User: How does an antibody grip a sheet crowded with acidic side chains, with basic and hydrophobic ones mixed in? The target is a phage ABA sandwich domain-containing protein from Brevibacillus, and the binder is an antibody Fv.

Target: MTEQQIIETLATKVMGWEKRDLQELDYWYHDGKVICRRGNWNPLQNKADAWMIVKKLEQEFDAVCLMKEGEEWRFYVGRYDADEYEATAPTAQEAICNVAIKAVEATE

Starting design: VH: DVQLQESGPSLVKPSQTLSLTCSVTGDSITSDQWSWIRKFPGNRLEYMGYVSTRGKAYYNPSLKSRISITRDTSKNQYYLDLNSVTTEDTATYYCANRAGNYWGQGTLVTVSA VL: DIVLTQSPATLSVTPGNSVSLSCRASQSVDNNLHWYQQKSHESPRLLIKYIDQRRSGIPSRFRGRGRGTRFRLSINSVETEDFGMYFCQQYSGTTSTFGGGTKLEIK

Co-folded model of the target and the binder:
Amino acid sequence: MTEQQIIETLATKVMGWEKRDLQELDYWYHDGKVICRRGNWNPLQNKADAWMIVKKLEQEFDAVCLMKEGEEWRFYVGRYDADEYEATAPTAQEAICNVAIKAVEATE
Amino acid sequence: DVQLQESGPSLVKPSQTLSLTCSVTGDSITSDQWSWIRKFPGNRLEYMGYVSTRGKAYYNPSLKSRISITRDTSKNQYYLDLNSVTTEDTATYYCANRAGNYWGQGTLVTVSA
Amino acid sequence: DIVLTQSPATLSVTPGNSVSLSCRASQSVDNNLHWYQQKSHESPRLLIKYIDQRRSGIPSRFRGRGRGTRFRLSINSVETEDFGMYFCQQYSGTTSTFGGGTKLEIK
């Protein structure tokens, strides 16, 4: 997947957001509200954006763990007696996004 | 369907270097952290170290002066070199990813004159 | 270094009875405590991650619990295929240690 495909999958399938264009401006939209400009959300690079994904995953999983391992990060989510997903990456944002992608792809 | 397979000699003489290869199939070696673990007679497990997704190795401090873990991304293999072995290094050697999801079947290495 | 101390070293049990295995860490490992089974002539098998997260395909009779430095693996109604060695492991930071193991054997 390209970086843009990852971001769009996370926005639509993890966060539940929709694309909306208003007067030639591009937005993420949810529950009757504009969330942000589509180009302003990048959880692969921005920590605050990645943390929005963590908060969403905390609603769905019983265990959520983020750990630093030298120069790498590990992120894990799990449901008791059910699904678990884990990834290691050079940044916390990448580990979080990779786990979220795995979780979404497994439900298809 | 990630699979790991250890290969190398089953007999090594004291003072020599023990060299093992782990061949990984079903995933890229750059996508995970890869470990060496050994089991001694008497069922004690020892974590020896791992190589990171970026190729940096981290070692058990008790082995630091004698151990080297490296990888070859073009062959999708990683390696253990343990220098100056003694009979106390006789063990079954395993390769595994660091999270412990995938293990090789293990290879017994005997150190004997 | 973090030392994991498992007890008892050997546990003899009649199939159908329940057991509880102990793992104690020399310092807090937070949630980074995992359990393995190893039967004769097999590679270790990961049972439980992060204290209590049972792996897919692991029977529900295996349950983990604990916090901080004290952890337990329970096996309700032990079956004949459950005999073998059990190890706890932690891998915080860049190091990792295993406990000394508990041998579960038929009484």
């Amino acid at each position: 997947m390209t970086e843009q495909q990852i971001i769009e999958t996370l926005a639509t399938k993890v966060m539940g957001w929709e694309k909306r264009d208003l007067q030639e401006l591009d937005y993420w939209y949810h529950d009757g509200k504009v969330i942000c400009r589509r180009g302003n959300w990048n959880p692969l690079q921005n920590k605050a954006d990645a943390w929005m994904i963590v908060k969403k995953l905390e609603q769905e999983f019983d265990a959520v763990c983020l750990m630093k391992e030298g120069e790498e990060w590990r992120f894990y989510v799990g449901r008791y007696d059910a699904d678990e997903y884990e990834a290691t990456a050079p940044t916390a944002q990448e580990a979080i996004c990779n786990v979220a992608i795995k979780a979404v792809e497994a439900t298809e | 369907d990630v699979q790991l397979q250890e290969s190398g000699p089953s007999l090594v003489k004291p003072s020599q270097t023990l060299s093992l290869t782990c061949s990984v199939t079903g995933d890229s070696i750059t996508s995970d952290q890869w470990s060496w673990i050994r089991k001694f007679p008497g069922n004690r497990l020892e974590y020896m170290g791992y190589v990171s997704t970026r190729g940096k190795a981290y070692y058990n401090p008790s082995l630091k002066s004698r151990i080297s873990i490296t990888r070859d991304t073009s062959k999708n293999q990683y390696y253990l070199d343990l220098n100056s072995v003694t009979t106390e290094d006789t063990a079954t050697y395993y390769c595994a990813n660091r999270a412990g999801n995938y293990w090789g079947q293990g290879t017994l290495v005997t150190v004997s004159a | 270094d973090i030392v994991l101390t498992q007890s008892p070293a050997t546990l003899s049990v009649t199939p159908g009875n329940s057991v509880s295995l102990s793992c104690r860490a020399s310092q807090s490992v937070d949630n980074n405590l995992h359990w393995y089974q190893q039967k004769s002539h097999e590679s270790p098998r990961l049972l439980i991650k992060y204290i209590d997260q049972r792996r897919s395909g692991i029977p529900s009779r295996f349950r983990g619990r604990g916090r901080g430095t004290r952890f337990r693996l329970s096996i309700n109604s032990v079956e004949t295929e459950d005999f073998g060695m059990y190890f706890c492991q932690q891998y915080s930071g860049t190091t990792s240690t295993f406990g000394g193991g508990t041998k579960l054997e038929i009484k």

Expert: It has to repay charged groups for the water they lose while fitting closely over the nonpolar ones. All structures and outcomes here are computed predictions, not measurements. Numbering is sequential along each chain; binder residues are marked heavy or light, and the rest are the target's. Each step is compared with the working design, the best so far.

User: Light Y50 lies against M67 and Y76 and hydrogen-bonds to E86, while light R55 forms a salt bridge with E84. Would light Y50M with light R55E make a stronger or weaker candidate?

Expert: Much weaker, the prediction suggests, so the start remains the working design. No reliable pose emerges. Methionine lacks the ring and hydroxyl, and glutamate would face another acid, so either change could be responsible.

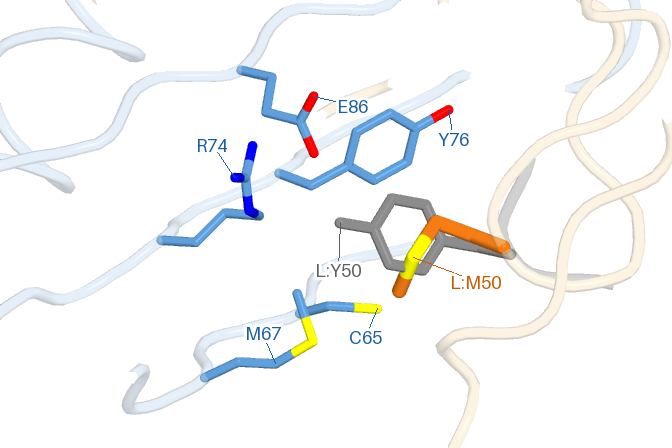
Light Y50M laid onto the earlier pose, with the old side chain gray, the new one orange, and target residues including M67, Y76 and E86 blue. These views use one predicted model apiece and draw its polar contacts as dashes; a bond that most other predictions lack is treated as absent in the text.

User: Heavy S52 only grazes E72. Any binding penalty from heavy S52V?

Expert: Yes, a large predicted one, and serine stays. The complex is too uncertain to read, but a branched, nonpolar side chain may crowd this polar spot.

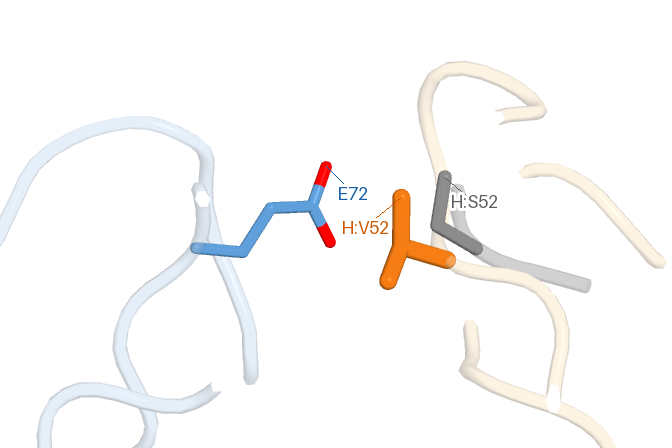
Heavy S52V beside target E72.

User: Heavy T53 rests on E72, hydrogen-bonding through both backbone and side chain; light G93 skims K68 and E69. How do heavy T53R and light G93K affect affinity?

Expert: Predicted affinity falls sharply, and neither is kept. With no dependable pose, I can only infer that losing threonine's fit, or accommodating long side chains, outweighs any attraction to the nearby acids.

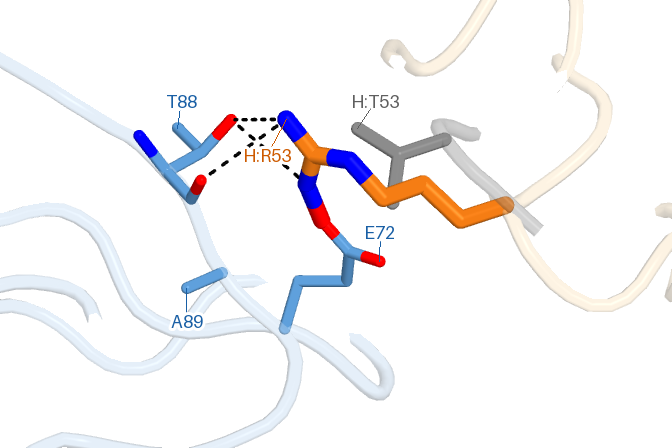
Heavy T53R with target E72, T88 and A89.

User: Heavy Y58 brushes G70 and E71, and light D52 sits against Y80. Stronger or weaker with heavy Y58G and light D52T?

Expert: Far weaker, as modelled, so both are dropped. The binder has no trustworthy placement. Glycine removes a whole ring and may loosen the loop, though this step cannot separate the changes.

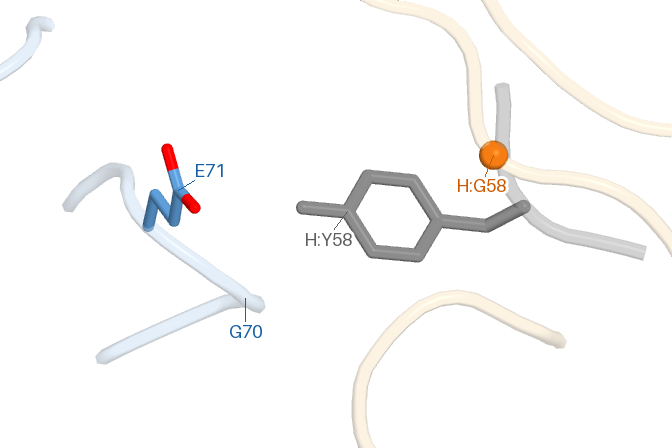
Heavy Y58G near target G70 and E71.

User: Back to heavy T53 and its hydrogen bonds to E72. Any penalty from heavy T53Y alone?

Expert: Yes, a severe one is predicted, and threonine remains. No clear pose results; a bulky ring probably cannot put its hydroxyl where threonine's meets the carboxylate.

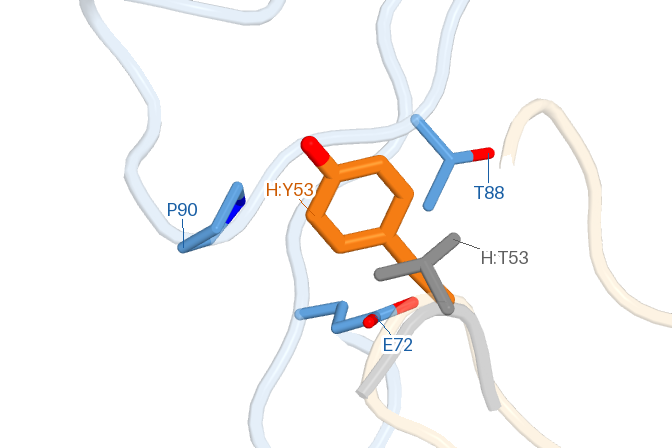
Heavy T53Y with target E72, T88 and P90.

User: Heavy R98 pairs with E69 but lies near the like-charged R74, and heavy A99 just reaches R74 and E86. Evaluate heavy R98Y with heavy A99S.

Expert: Computed affinity drops steeply, so the working design stands. The new contacts cannot be trusted. Losing the E69 salt bridge plausibly costs more than relieving repulsion gains, although the serine may contribute.

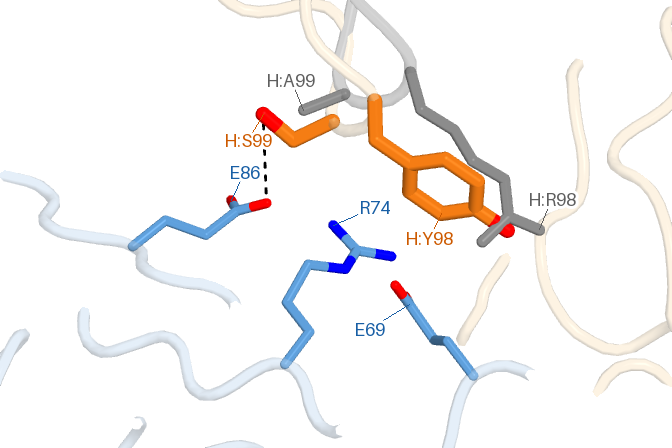
Heavy R98Y and A99S among target E69, R74 and E86.

User: Light D52 leans on Y80. Would light D52A bind more strongly or more weakly?

Expert: Neither; it is predicted to be about equivalent and is not adopted. Alanine scarcely reaches Y80, and light Y91 loses its packing against R74. Apparently neither contact is decisive here.

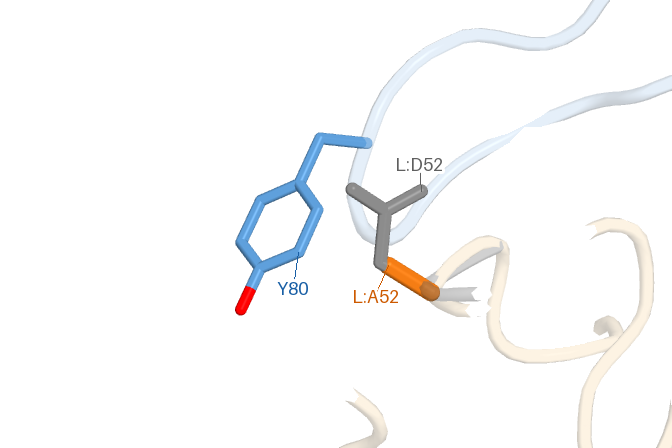
Light D52A beside target Y80.

User: Heavy A99 has only glancing contact with R74 and E86, while light Q53 rests on A63 and Y76. Any penalty from heavy A99P with light Q53M?

Expert: None; the prediction is a bonus, and both enter the working design. Proline presses against R74, and methionine keeps A63 and Y76 while extending over G78, R79 and Y80. The added packing seems to outweigh the loss of light R55's salt bridge to E84, but neither change can claim the credit alone.

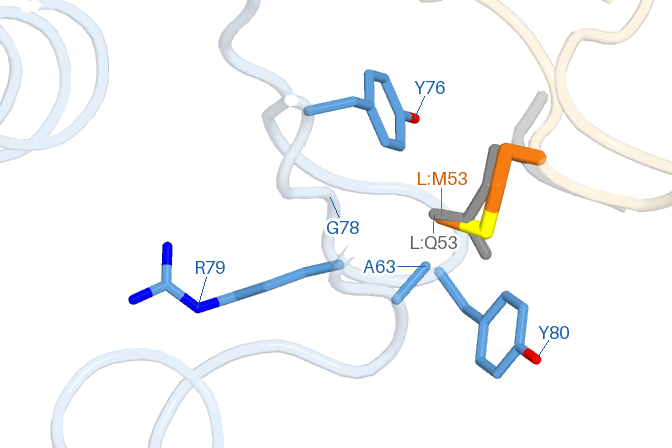
Light Q53M with target A63, Y76, G78, R79 and Y80.

User: Heavy Q33 hydrogen-bonds to E69, E72 and R74 and lies against T88; light Y91 now only skims E69, R74 and E86. What do heavy Q33L and light Y91Q do to affinity?

Expert: Modelled affinity decreases, so neither is retained. Leucine makes only faint contacts, the new glutamine grazes E69, and heavy P99 loses its packing on R74. Heavy Y58 and heavy R98 gain hydrogen bonds and light N31 meets C65, but these probably cannot replace an amide that serves acidic and basic partners at once.

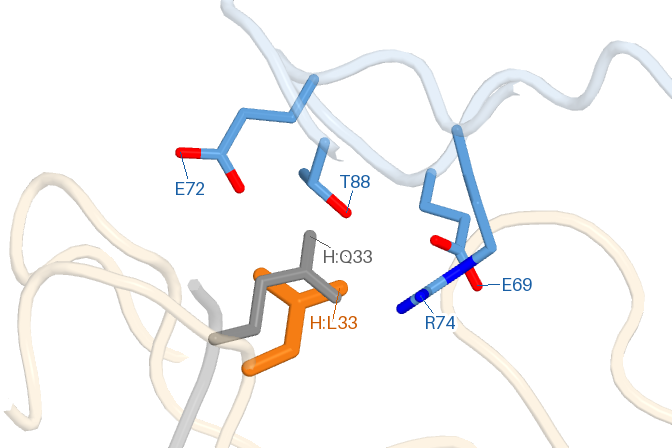
Heavy Q33L among target E69, E72, R74 and T88.

User: Heavy S52 brushes E72, which heavy T53 holds by hydrogen bonds. Stronger or weaker with heavy S52H and heavy T53D?

Expert: Weaker, by prediction, and the pair is set aside. Histidine hardly engages E71 or E72, while aspartate puts negative charge beside E72. Heavy Q33 loses its bonds to E69 and E72, and heavy P99 its packing on R74. Repulsion and lost bonds likely outweigh a new salt bridge from heavy R54 to E72.

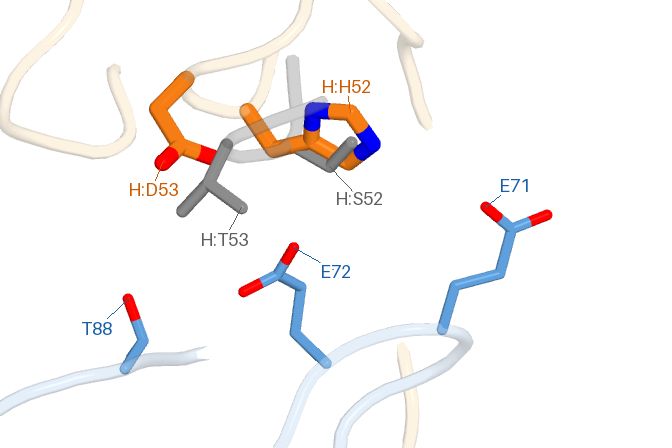
Heavy T53D and S52H near target E71, E72 and T88.

User: Light G93 lightly touches K68 and E69. Any penalty from light G93N?

Expert: None predicted, and no bonus either, so the working design is unchanged. Asparagine hydrogen-bonds to the backbone of G70, perhaps earning only enough to pay for displacing water.

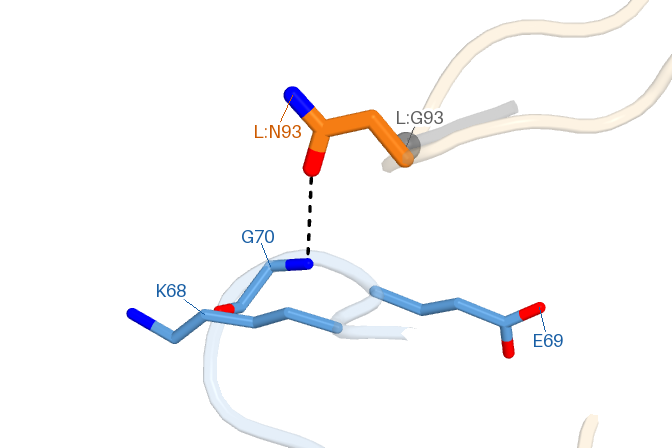
Light G93N with target K68, E69 and G70.

User: Light M53 covers A63, Y76, G78, R79 and Y80. Evaluate light M53V.

Expert: Expected affinity decreases greatly, and methionine stays. Valine keeps only Y76 and Y80, and new packing of heavy P99 against E86 does not compensate. Both side chains are hydrophobic, so reach and flexibility appear to be what matters.

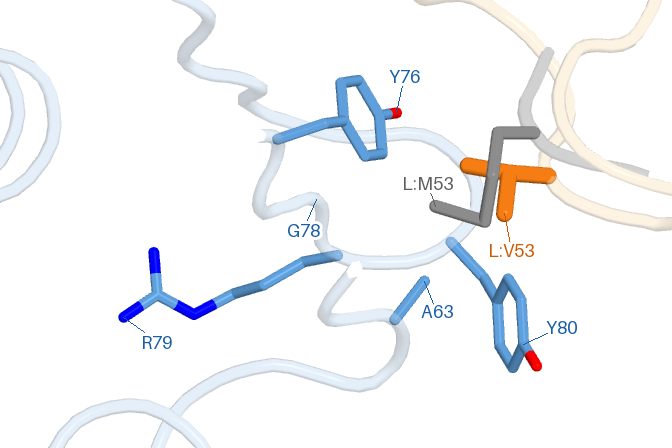
Light M53V with target A63, Y76, G78, R79 and Y80.

User: Heavy N101 has no consistent target contact, and light T94 grazes E69 and G70. Would heavy N101H with light T94R be stronger or weaker?

Expert: Weaker in the prediction, so both are left behind. Histidine just reaches E86, arginine lies against G70, and heavy Y58 bonds to the E71 backbone. Heavy Q33, however, loses its hydrogen bond to E69, which may matter more than those additions.

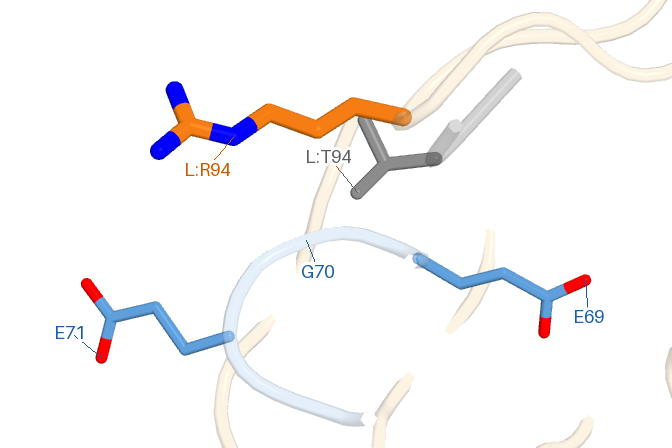
Light T94R near target E69, G70 and E71.

User: Light D52 now both leans on Y80 and hydrogen-bonds to it; light G93 still skims K68 and E69. Any penalty from light D52T with light G93N?

Expert: None; predicted binding improves, and both join the working design. Asparagine again bonds to the G70 backbone, while threonine only brushes Y80. Since light G93N alone is neutral, threonine seems to contribute, by itself or in combination, though its contacts do not explain how. This also points to heavy Y58G as the likelier culprit in the earlier pairing with light D52T.

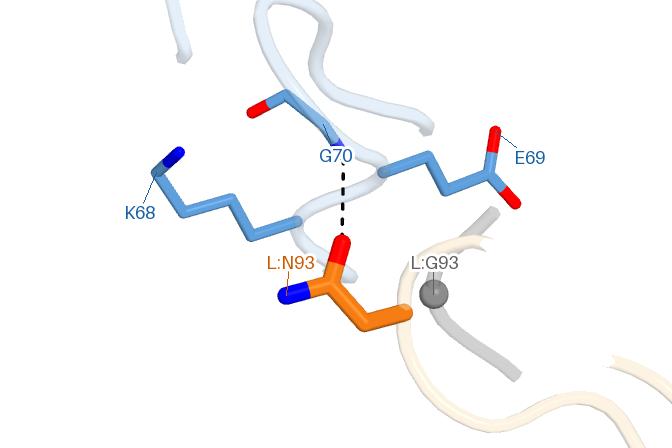
Light G93N alongside target K68, E69 and G70.

User: Heavy S52 sits at the fringe of E72. Light Y50 covers C65, M67 and Y76 and hydrogen-bonds to E86. How do heavy S52A and light Y50P affect affinity?

Expert: Computed affinity falls a long way, and neither is carried forward. No credible pose is found. Proline removes the ring and hydroxyl and may distort the loop, making it the stronger suspect, but alanine is not cleared.

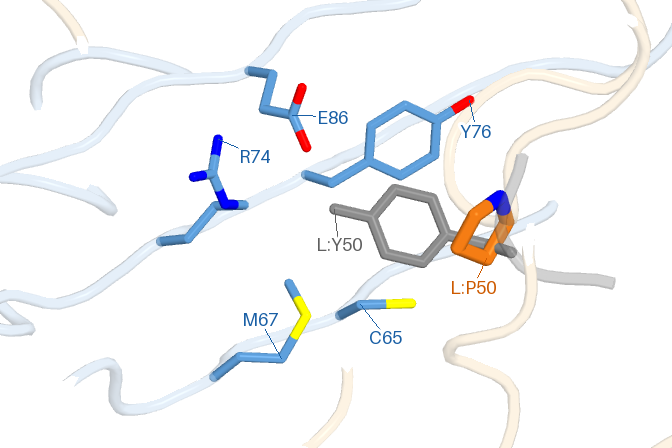
Light Y50P laid onto the earlier pose, with target C65, M67, Y76 and E86.

User: Heavy D32 makes no lasting contact with the target. Stronger or weaker with heavy D32R?

Expert: Stronger, the prediction says, and it is kept. Arginine makes no lasting contact either. Elsewhere, the backbone of heavy R98 bonds to R74, light N32 meets M67, and light K49 settles against Y76 while losing its salt bridge to E86. Swapping negative for positive charge may suit this acidic surface at a distance, but no direct contact explains the gain.

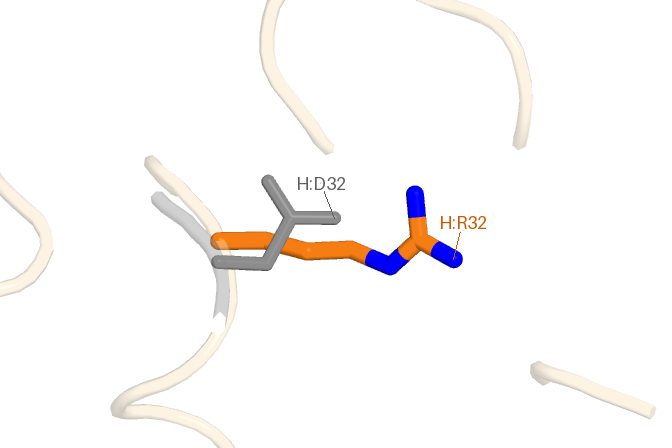
Heavy D32R, with no target residue close enough to draw.

User: Which design comes out best overall?

Expert: The one carrying heavy D32R and A99P with light D52T, Q53M and G93N. It is predicted to bind far better than the start, with a confidently modelled interface.

Final design: VH: DVQLQESGPSLVKPSQTLSLTCSVTGDSITSRQWSWIRKFPGNRLEYMGYVSTRGKAYYNPSLKSRISITRDTSKNQYYLDLNSVTTEDTATYYCANRPGNYWGQGTLVTVSA VL: DIVLTQSPATLSVTPGNSVSLSCRASQSVDNNLHWYQQKSHESPRLLIKYITMRRSGIPSRFRGRGRGTRFRLSINSVETEDFGMYFCQQYSNTTSTFGGGTKLEIK

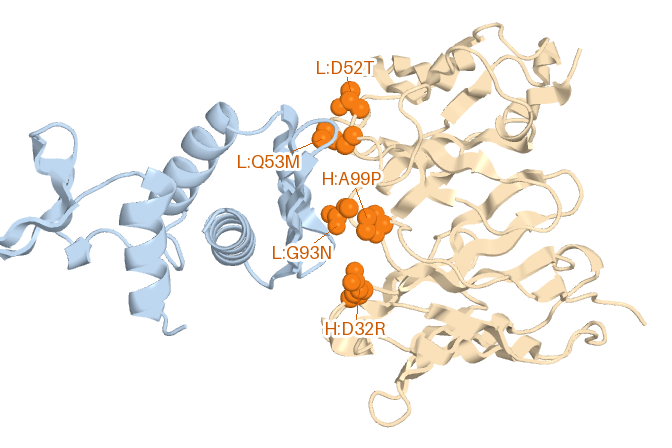
The whole final complex, with the target pale blue, the binder pale orange, and side chains that differ from the start as orange spheres.

User: So what does this target want from a binder?

Expert: Along E69 to R74, the predictions favor precisely placed polar groups: an amide at heavy 33, small hydroxyl side chains at heavy 52 and 53, and arginine at heavy 98 facing E69. Heavy K56 pairs with E71, while heavy Y58 and light N93 bond to the target loop's backbone.

Around M67, Y76 and Y80, they favor tyrosine at light 50 and a long, flexible hydrophobic side chain at light 53, with light K49 and light R54 meeting E84 and D81. Proline at heavy 99 and threonine at light 52 are favored within the pairs tried, and arginine is preferred to aspartate at heavy 32.

They disfavor bulk at heavy 52 or 53, a short branched side chain at light 53, and variants that set acid against acid or strip the rings from light 50 or heavy 58. Extra contacts elsewhere appear to be a poor trade for heavy Q33's hydrogen bonds.